Target, holo-[acyl-carrier-protein] synthase: MNIFDIGVDIIEIDRIRKAVDKNNRFLEKIFTDREIEYFNSKNFKAESIAGNFAAKEAISKSIGTGIRVFNFKDIEVLRDEMGKPIVKTYNNLAKMCIDYNVLEIKVSISHSKDYAIANAITIIKD

Starting nanobody, numbered sequentially along the chain: QVKLQESGGGLVQPGGSLRLSCASSVPIDDLLYMGWYRQAPGKQRELVAGIDIVLNIDYADSVKGRFTISRDDAKNTVFLQMNSLTTEDTAVYYCNARDVIDDVLLVYWGQGTQVTVSS

Predicted starting complex, target first:
């Protein structure tokens, strides 16, 4: 196993709050239906939404592309039973992960009052 | 369909400044991303600067500190202020926008505006 790359992203939670308030299609453009169901279970708290947004950015950096070449929805960040972030990829990004022999993408998400941060590590087969 | 109209290009001496504008046919706060790319003769199109739906800004290393991207949502316009221009900034500058409609990533390009830095 080998680390392909890492990515980090930090976002002001207020930017997410404003985007959600200002644009009623923001969530549906960025997040999968299952991610939106997760946010609903958290009463759409801005820090939860910001954490997943930062995670998508960090994941895209850990793959070496940044997010602009893919649909935001090509990265899905959910939680397992223990609350640990789990990552799924779709479409052209999933094909790229197969081509690069990606074994796993690990994510950690944290937030304070004003900021959410995510860190991602992409792991490949030798 | 999103239509993008660039303006503000031209001929300028080294050390000079230009301000590019990109007007959008739709509200820009609905777009996932707007940005500027450039293509010099014989080179690949490259990112210059971009601003996304949550106002994160990205710059190419070659333009950091000299170029500033901004947006005016009321005018549906994105600007690129270019200062301290050198001959290496000579290129066609393209406005780019990205959106998702019905889960399809849509990429839009303007027709480009020429920037020429020459004495």

All structures and binding effects described here were computed, and none was measured.

## Variant 1: D99N

In the starting nanobody, the first template, Asp99 of CDR3 formed a salt bridge with the target's Lys29. Changing it to asparagine had essentially no predicted effect, so the template stayed. Asn99 hydrogen-bonded to Lys29 while the binder's Asp30 picked up a salt bridge to that lysine, which may have compensated for the lost charge.

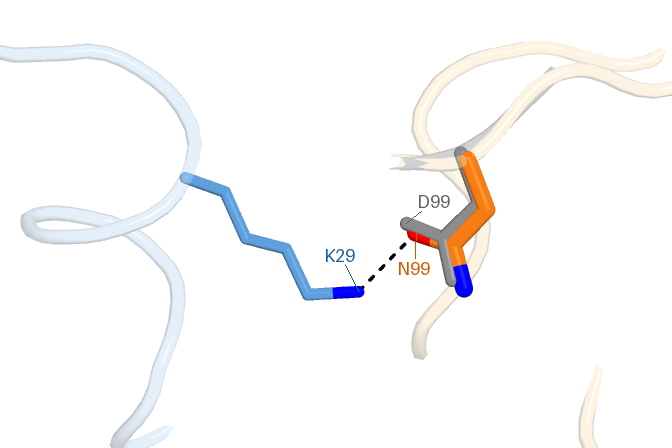
D99N beside Lys29, with the old side chain gray, the new one orange and target residues blue. Each close-up shows one of several predicted models, with close polar atoms joined by dashes; the text counts only contacts that most of the models share.

## Variant 2: L32M/D99K

Leu32 in CDR1 rested against the target's Lys29 and Ile30, and Asp99 paired with Lys29. With methionine and lysine in their places, the modelled interaction got much weaker, and both were dropped. Met32 kept the leucine's partners, but Lys99 found no stable contact, and the binder's Asp30 traded its backbone hydrogen bond to Lys29 for a salt bridge. Repulsion between the lysines was a plausible cause, though methionine may have contributed.

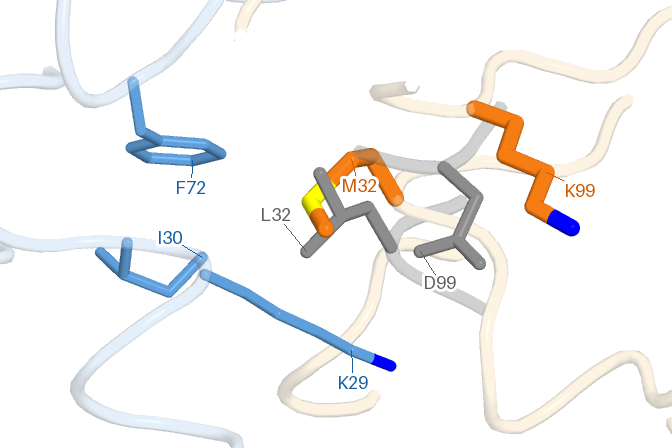
L32M/D99K with the target's Lys29, Ile30 and Phe72.

## Variant 3: R98E/V100E

Two CDR3 residues became glutamate: Arg98, which lay along the target's Arg68 and hydrogen-bonded to its backbone, and Val100, which touched the target's Asn71. The predicted effect was negative, and the template stood. Glu98 made a salt bridge with Arg68, and Glu100 with the target's Lys73. These pairs apparently did not repay the lost packing and backbone bond.

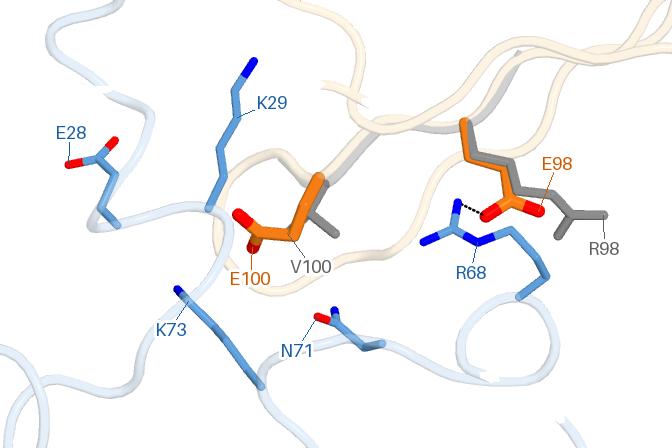
R98E/V100E near the target's Arg68, Asn71 and Lys73.

## Variant 4: L105I

Leu105 of CDR3 leaned on Phe70 in a target loop. Isoleucine left the modelled interaction about as strong and was not kept. It touched both Phe70 and the neighbouring Asn71, suggesting that either branching pattern suited this spot.

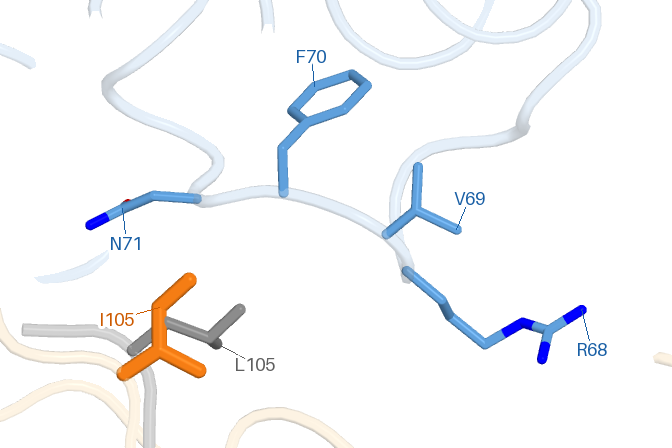
L105I against the target's Phe70 and Asn71.

## Variant 5: V54A/D99E

Val54 in CDR2 sat among the target's hydrophobic Ile11, Phe26 and Phe53. It was trimmed to alanine while Asp99, the partner of the target's Lys29, was lengthened to glutamate. The predicted effect was strongly negative, so neither change survived. Ala54 no longer reached Ile11. Glu99 kept the salt bridge, but the binder's Asp103 lost its backbone hydrogen bond to the target's Asn71. An underfilled hydrophobic patch, a displaced CDR3 or both could have been responsible.

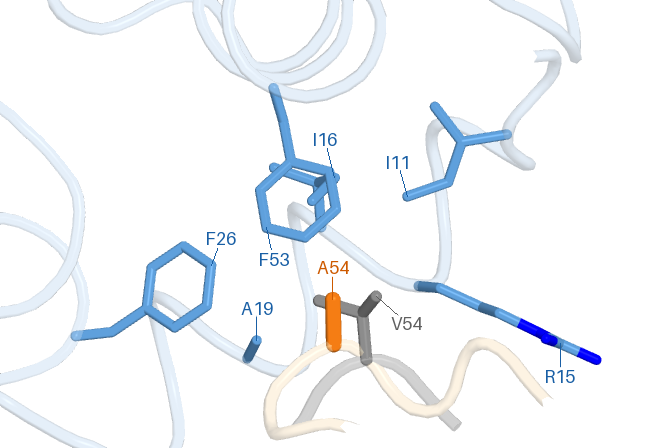
V54A among target residues including Ile11, Phe26 and Phe53.

## Variant 6: D103N

Asp103 in CDR3 made a backbone hydrogen bond to the target's Asn71 and a salt bridge with its Lys73. With asparagine, the modelled interaction hardly changed, and neither did the template. Asn103 preserved the backbone bond and met Lys73 through packing and a hydrogen bond, so the charge seemed dispensable.

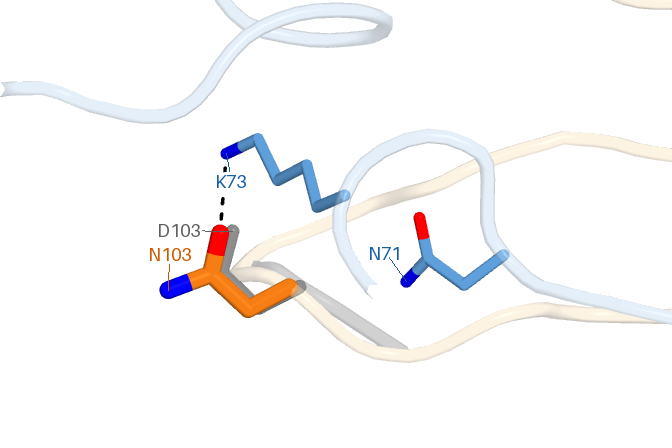
D103N with the target's Asn71 and Lys73.

## Variant 7: D29E

The binder's Asp29, in CDR1, touched the target's Lys22 and had a backbone hydrogen bond to its Asn23. The predicted effect of glutamate was neutral, and aspartate stayed. Glu29 remained against Lys22 but lost the bond to Asn23, which probably contributed little.

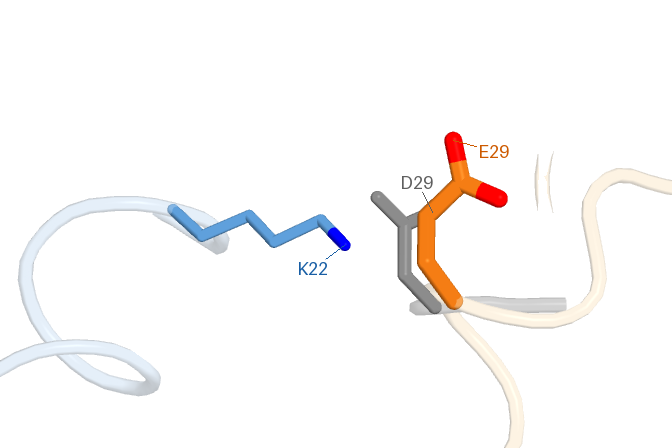
D29E next to the target's Lys22.

## Variant 8: Y33L

Tyr33 in CDR1 lay against the target's Arg68. Leucine made no real difference to the modelled interaction and was not adopted. It touched the target's Arg68 and Phe72, and the binder's Leu32, Met34 and Leu47 gained contacts in the same area. Nonpolar packing could apparently stand in for the aromatic ring.

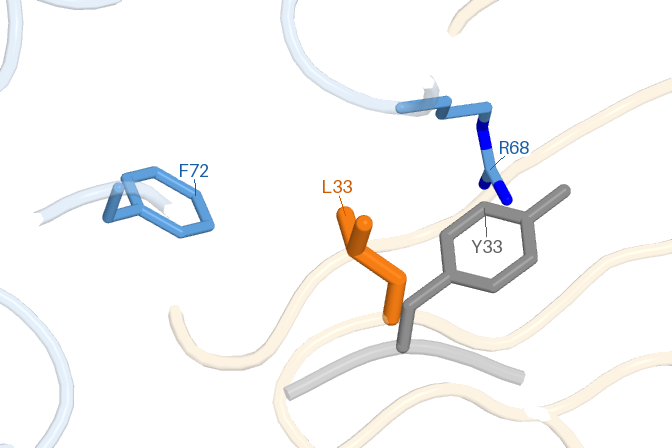
Y33L with the target's Arg68 and Phe72.

## Variant 9: D30E/Y33F

Both changes lay in CDR1, where Asp30 made a backbone hydrogen bond to the target's Lys29 and Tyr33 contacted its Arg68. The modelled interaction got stronger, and this variant became the template. Glu30 and Phe33 simply reproduced the old contacts, which left the gain unexplained, and neither change could be credited alone.

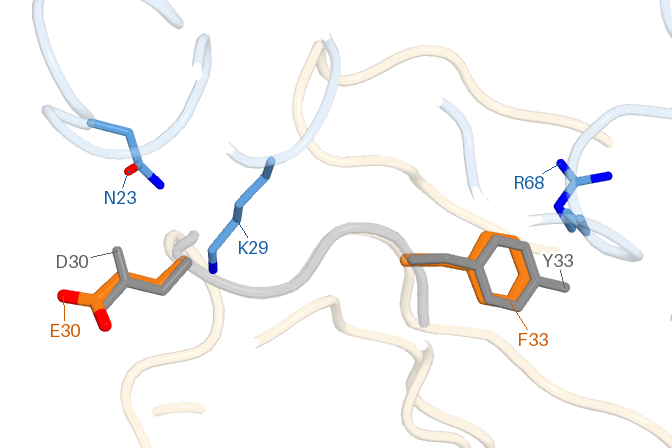
D30E/Y33F with the target's Asn23, Lys29 and Arg68.

## Variant 10: D99Q

Asp99, still paired with the target's Lys29, was changed to glutamine. The modelled interaction weakened sharply, so aspartate was retained. Gln99 held no lasting contact, and the binder's Leu32 also came away from Lys29. Since asparagine had been tolerated, albeit on the earlier template, extra length probably mattered along with the missing charge.

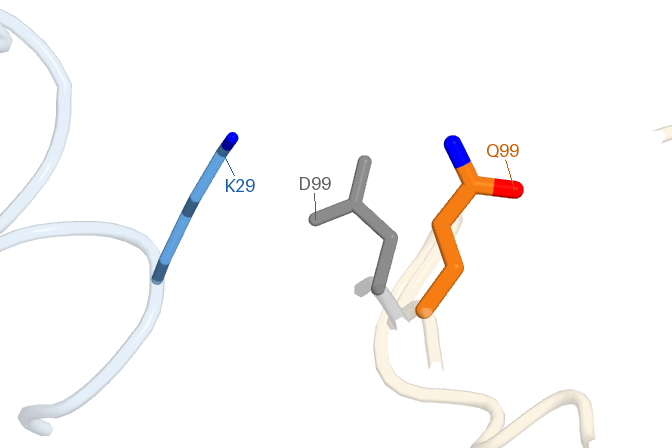
D99Q near the target's Lys29.

## Variant 11: N56R

Asn56 in CDR2, hydrogen-bonded to the target's Arg15, became arginine. The predicted effect was positive, and the change joined D30E/Y33F in the template. Arg56 formed salt bridges with the target's Asp9 and Glu57, hydrogen-bonded to the backbone of its Ile10, and lay against its Ile11 and Arg15. The long, positive side chain seemed to exploit an acidic patch that asparagine could not reach.

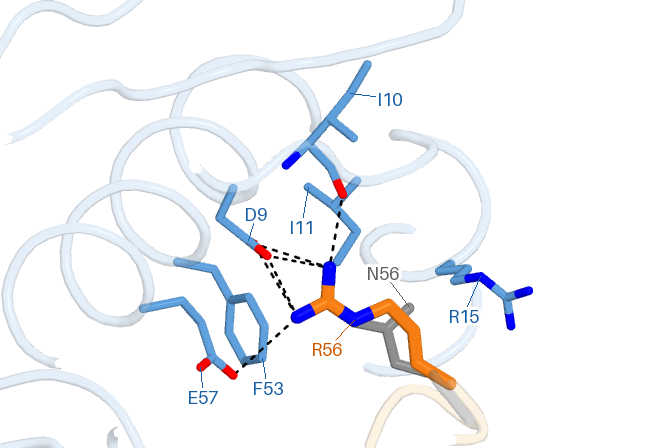
N56R with the target's Asp9, Ile10, Ile11, Arg15 and Glu57.

## Variant 12: F33K

Phe33, in CDR1 against the target's Arg68, was replaced by lysine. This weakened the modelled interaction, and phenylalanine stayed. Lys33 made no persistent contact. Tyrosine, leucine and phenylalanine had all offered Arg68 an uncharged surface, whereas lysine was probably repelled.

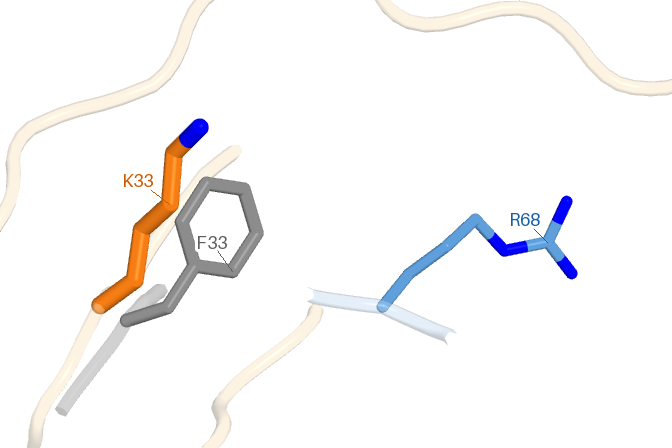
F33K near the target's Arg68.

## Variant 13: D103E

The binder's Asp103, which engaged the target's Asn71 and Lys73, was extended to glutamate. The predicted effect was negligible, leaving the template as it was. Glu103 kept the backbone bond and the salt bridge and added packing against Lys73. As with asparagine, this position appeared to accept a polar side chain that maintained both partners.

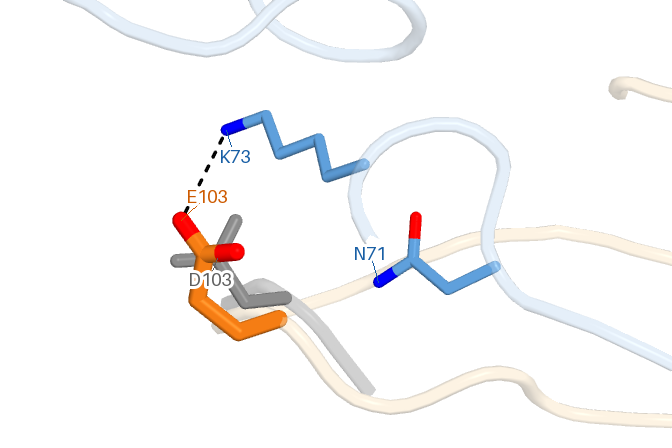
D103E beside the target's Asn71 and Lys73.

## Variant 14: L105I

Leu105, still against the target's Phe70, was changed to isoleucine on the updated template. The modelled interaction stayed about level, and leucine remained. This time Ile105 touched the target's Asn71 instead of Phe70, while the binder's Val100 reached the target's Lys29. The exact partner at this position seemed to matter little.

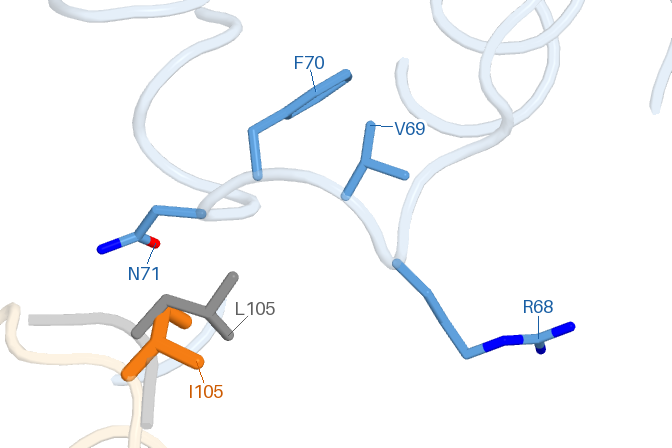
L105I alongside the target loop bearing Phe70 and Asn71.

## Variant 15: R56T/R98Q

Threonine replaced Arg56, which bridged the target's Asp9 and Glu57. Glutamine replaced Arg98, which lay against the target's Arg68 despite their like charges and bonded to its backbone. Together they had a negative predicted effect and were discarded. Thr56 only grazed the target's Arg15, and Gln98 moved to its Val69. Losing the Arg56 network likely hurt, given variant 11, but the share of Gln98 was unresolved.

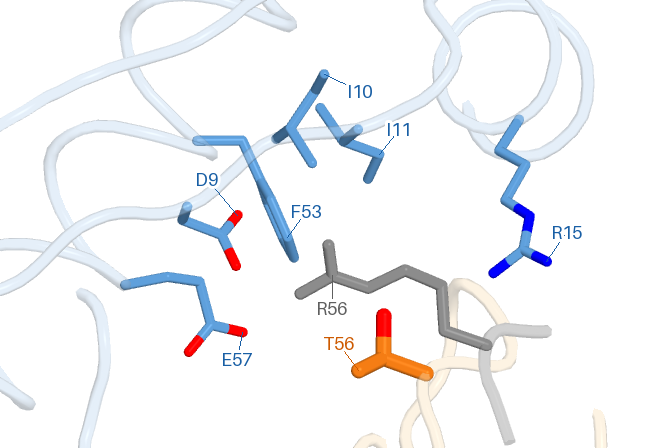
R56T with the target's Asp9, Arg15 and Glu57.

## Variant 16: I53A/L105F

Ile53 in CDR2 touched the target's Phe26, and Leu105 in CDR3 its Phe70. Shrinking the first to alanine and enlarging the second to phenylalanine had no clear predicted effect, so the template was unchanged. Ala53 still reached Phe26, and Phe105 spread across the target's Val69, Phe70 and Asn71. Both positions may have been permissive, or a loss at one offset a gain at the other.

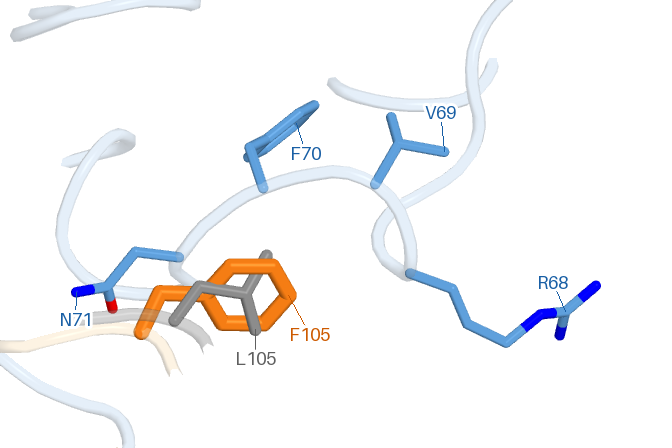
L105F over the target's Val69, Phe70 and Asn71.

## What the predictions favor

The best design was variant 11, carrying D30E/Y33F/N56R. Its modelled interaction was much stronger than that of the starting nanobody, and its interface was predicted with confidence.

Final sequence: QVKLQESGGGLVQPGGSLRLSCASSVPIDELLFMGWYRQAPGKQRELVAGIDIVLRIDYADSVKGRFTISRDDAKNTVFLQMNSLTTEDTAVYYCNARDVIDDVLLVYWGQGTQVTVSS

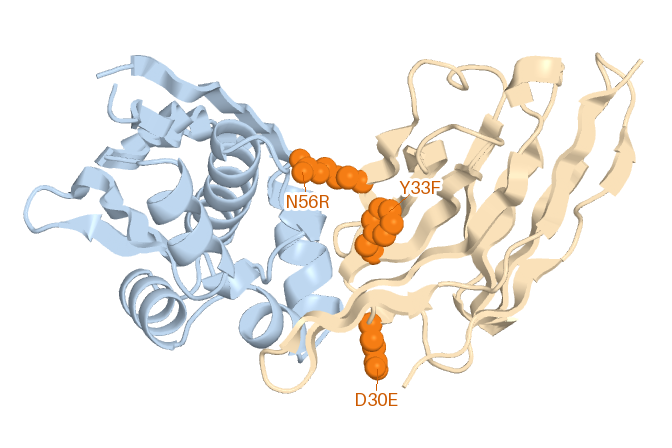
The final complex, with the target pale blue, the binder pale orange and the changed side chains as orange spheres.

The predictions favored a long, positive side chain at binder position 56, reaching the target's Asp9 and Glu57. Around the target's Lys29, they favored a short acid or amide at binder position 99, with glutamine clearly disfavored. The target's Arg68 was suited by an uncharged, hydrophobic partner at binder position 33, where the best design had phenylalanine, introduced together with Glu30.

The binder's Val54, against the target's Ile11, Phe26 and Phe53, and its Arg98, along the target's Arg68, also looked worth keeping, although each was only changed as part of a pair. Binder position 103 accepted similar polar residues and position 105 accepted hydrophobic ones, without predicted gain.

The models argued against lysine facing the target's Lys29 or Arg68, and against trading packing and backbone hydrogen bonds for salt bridges alone.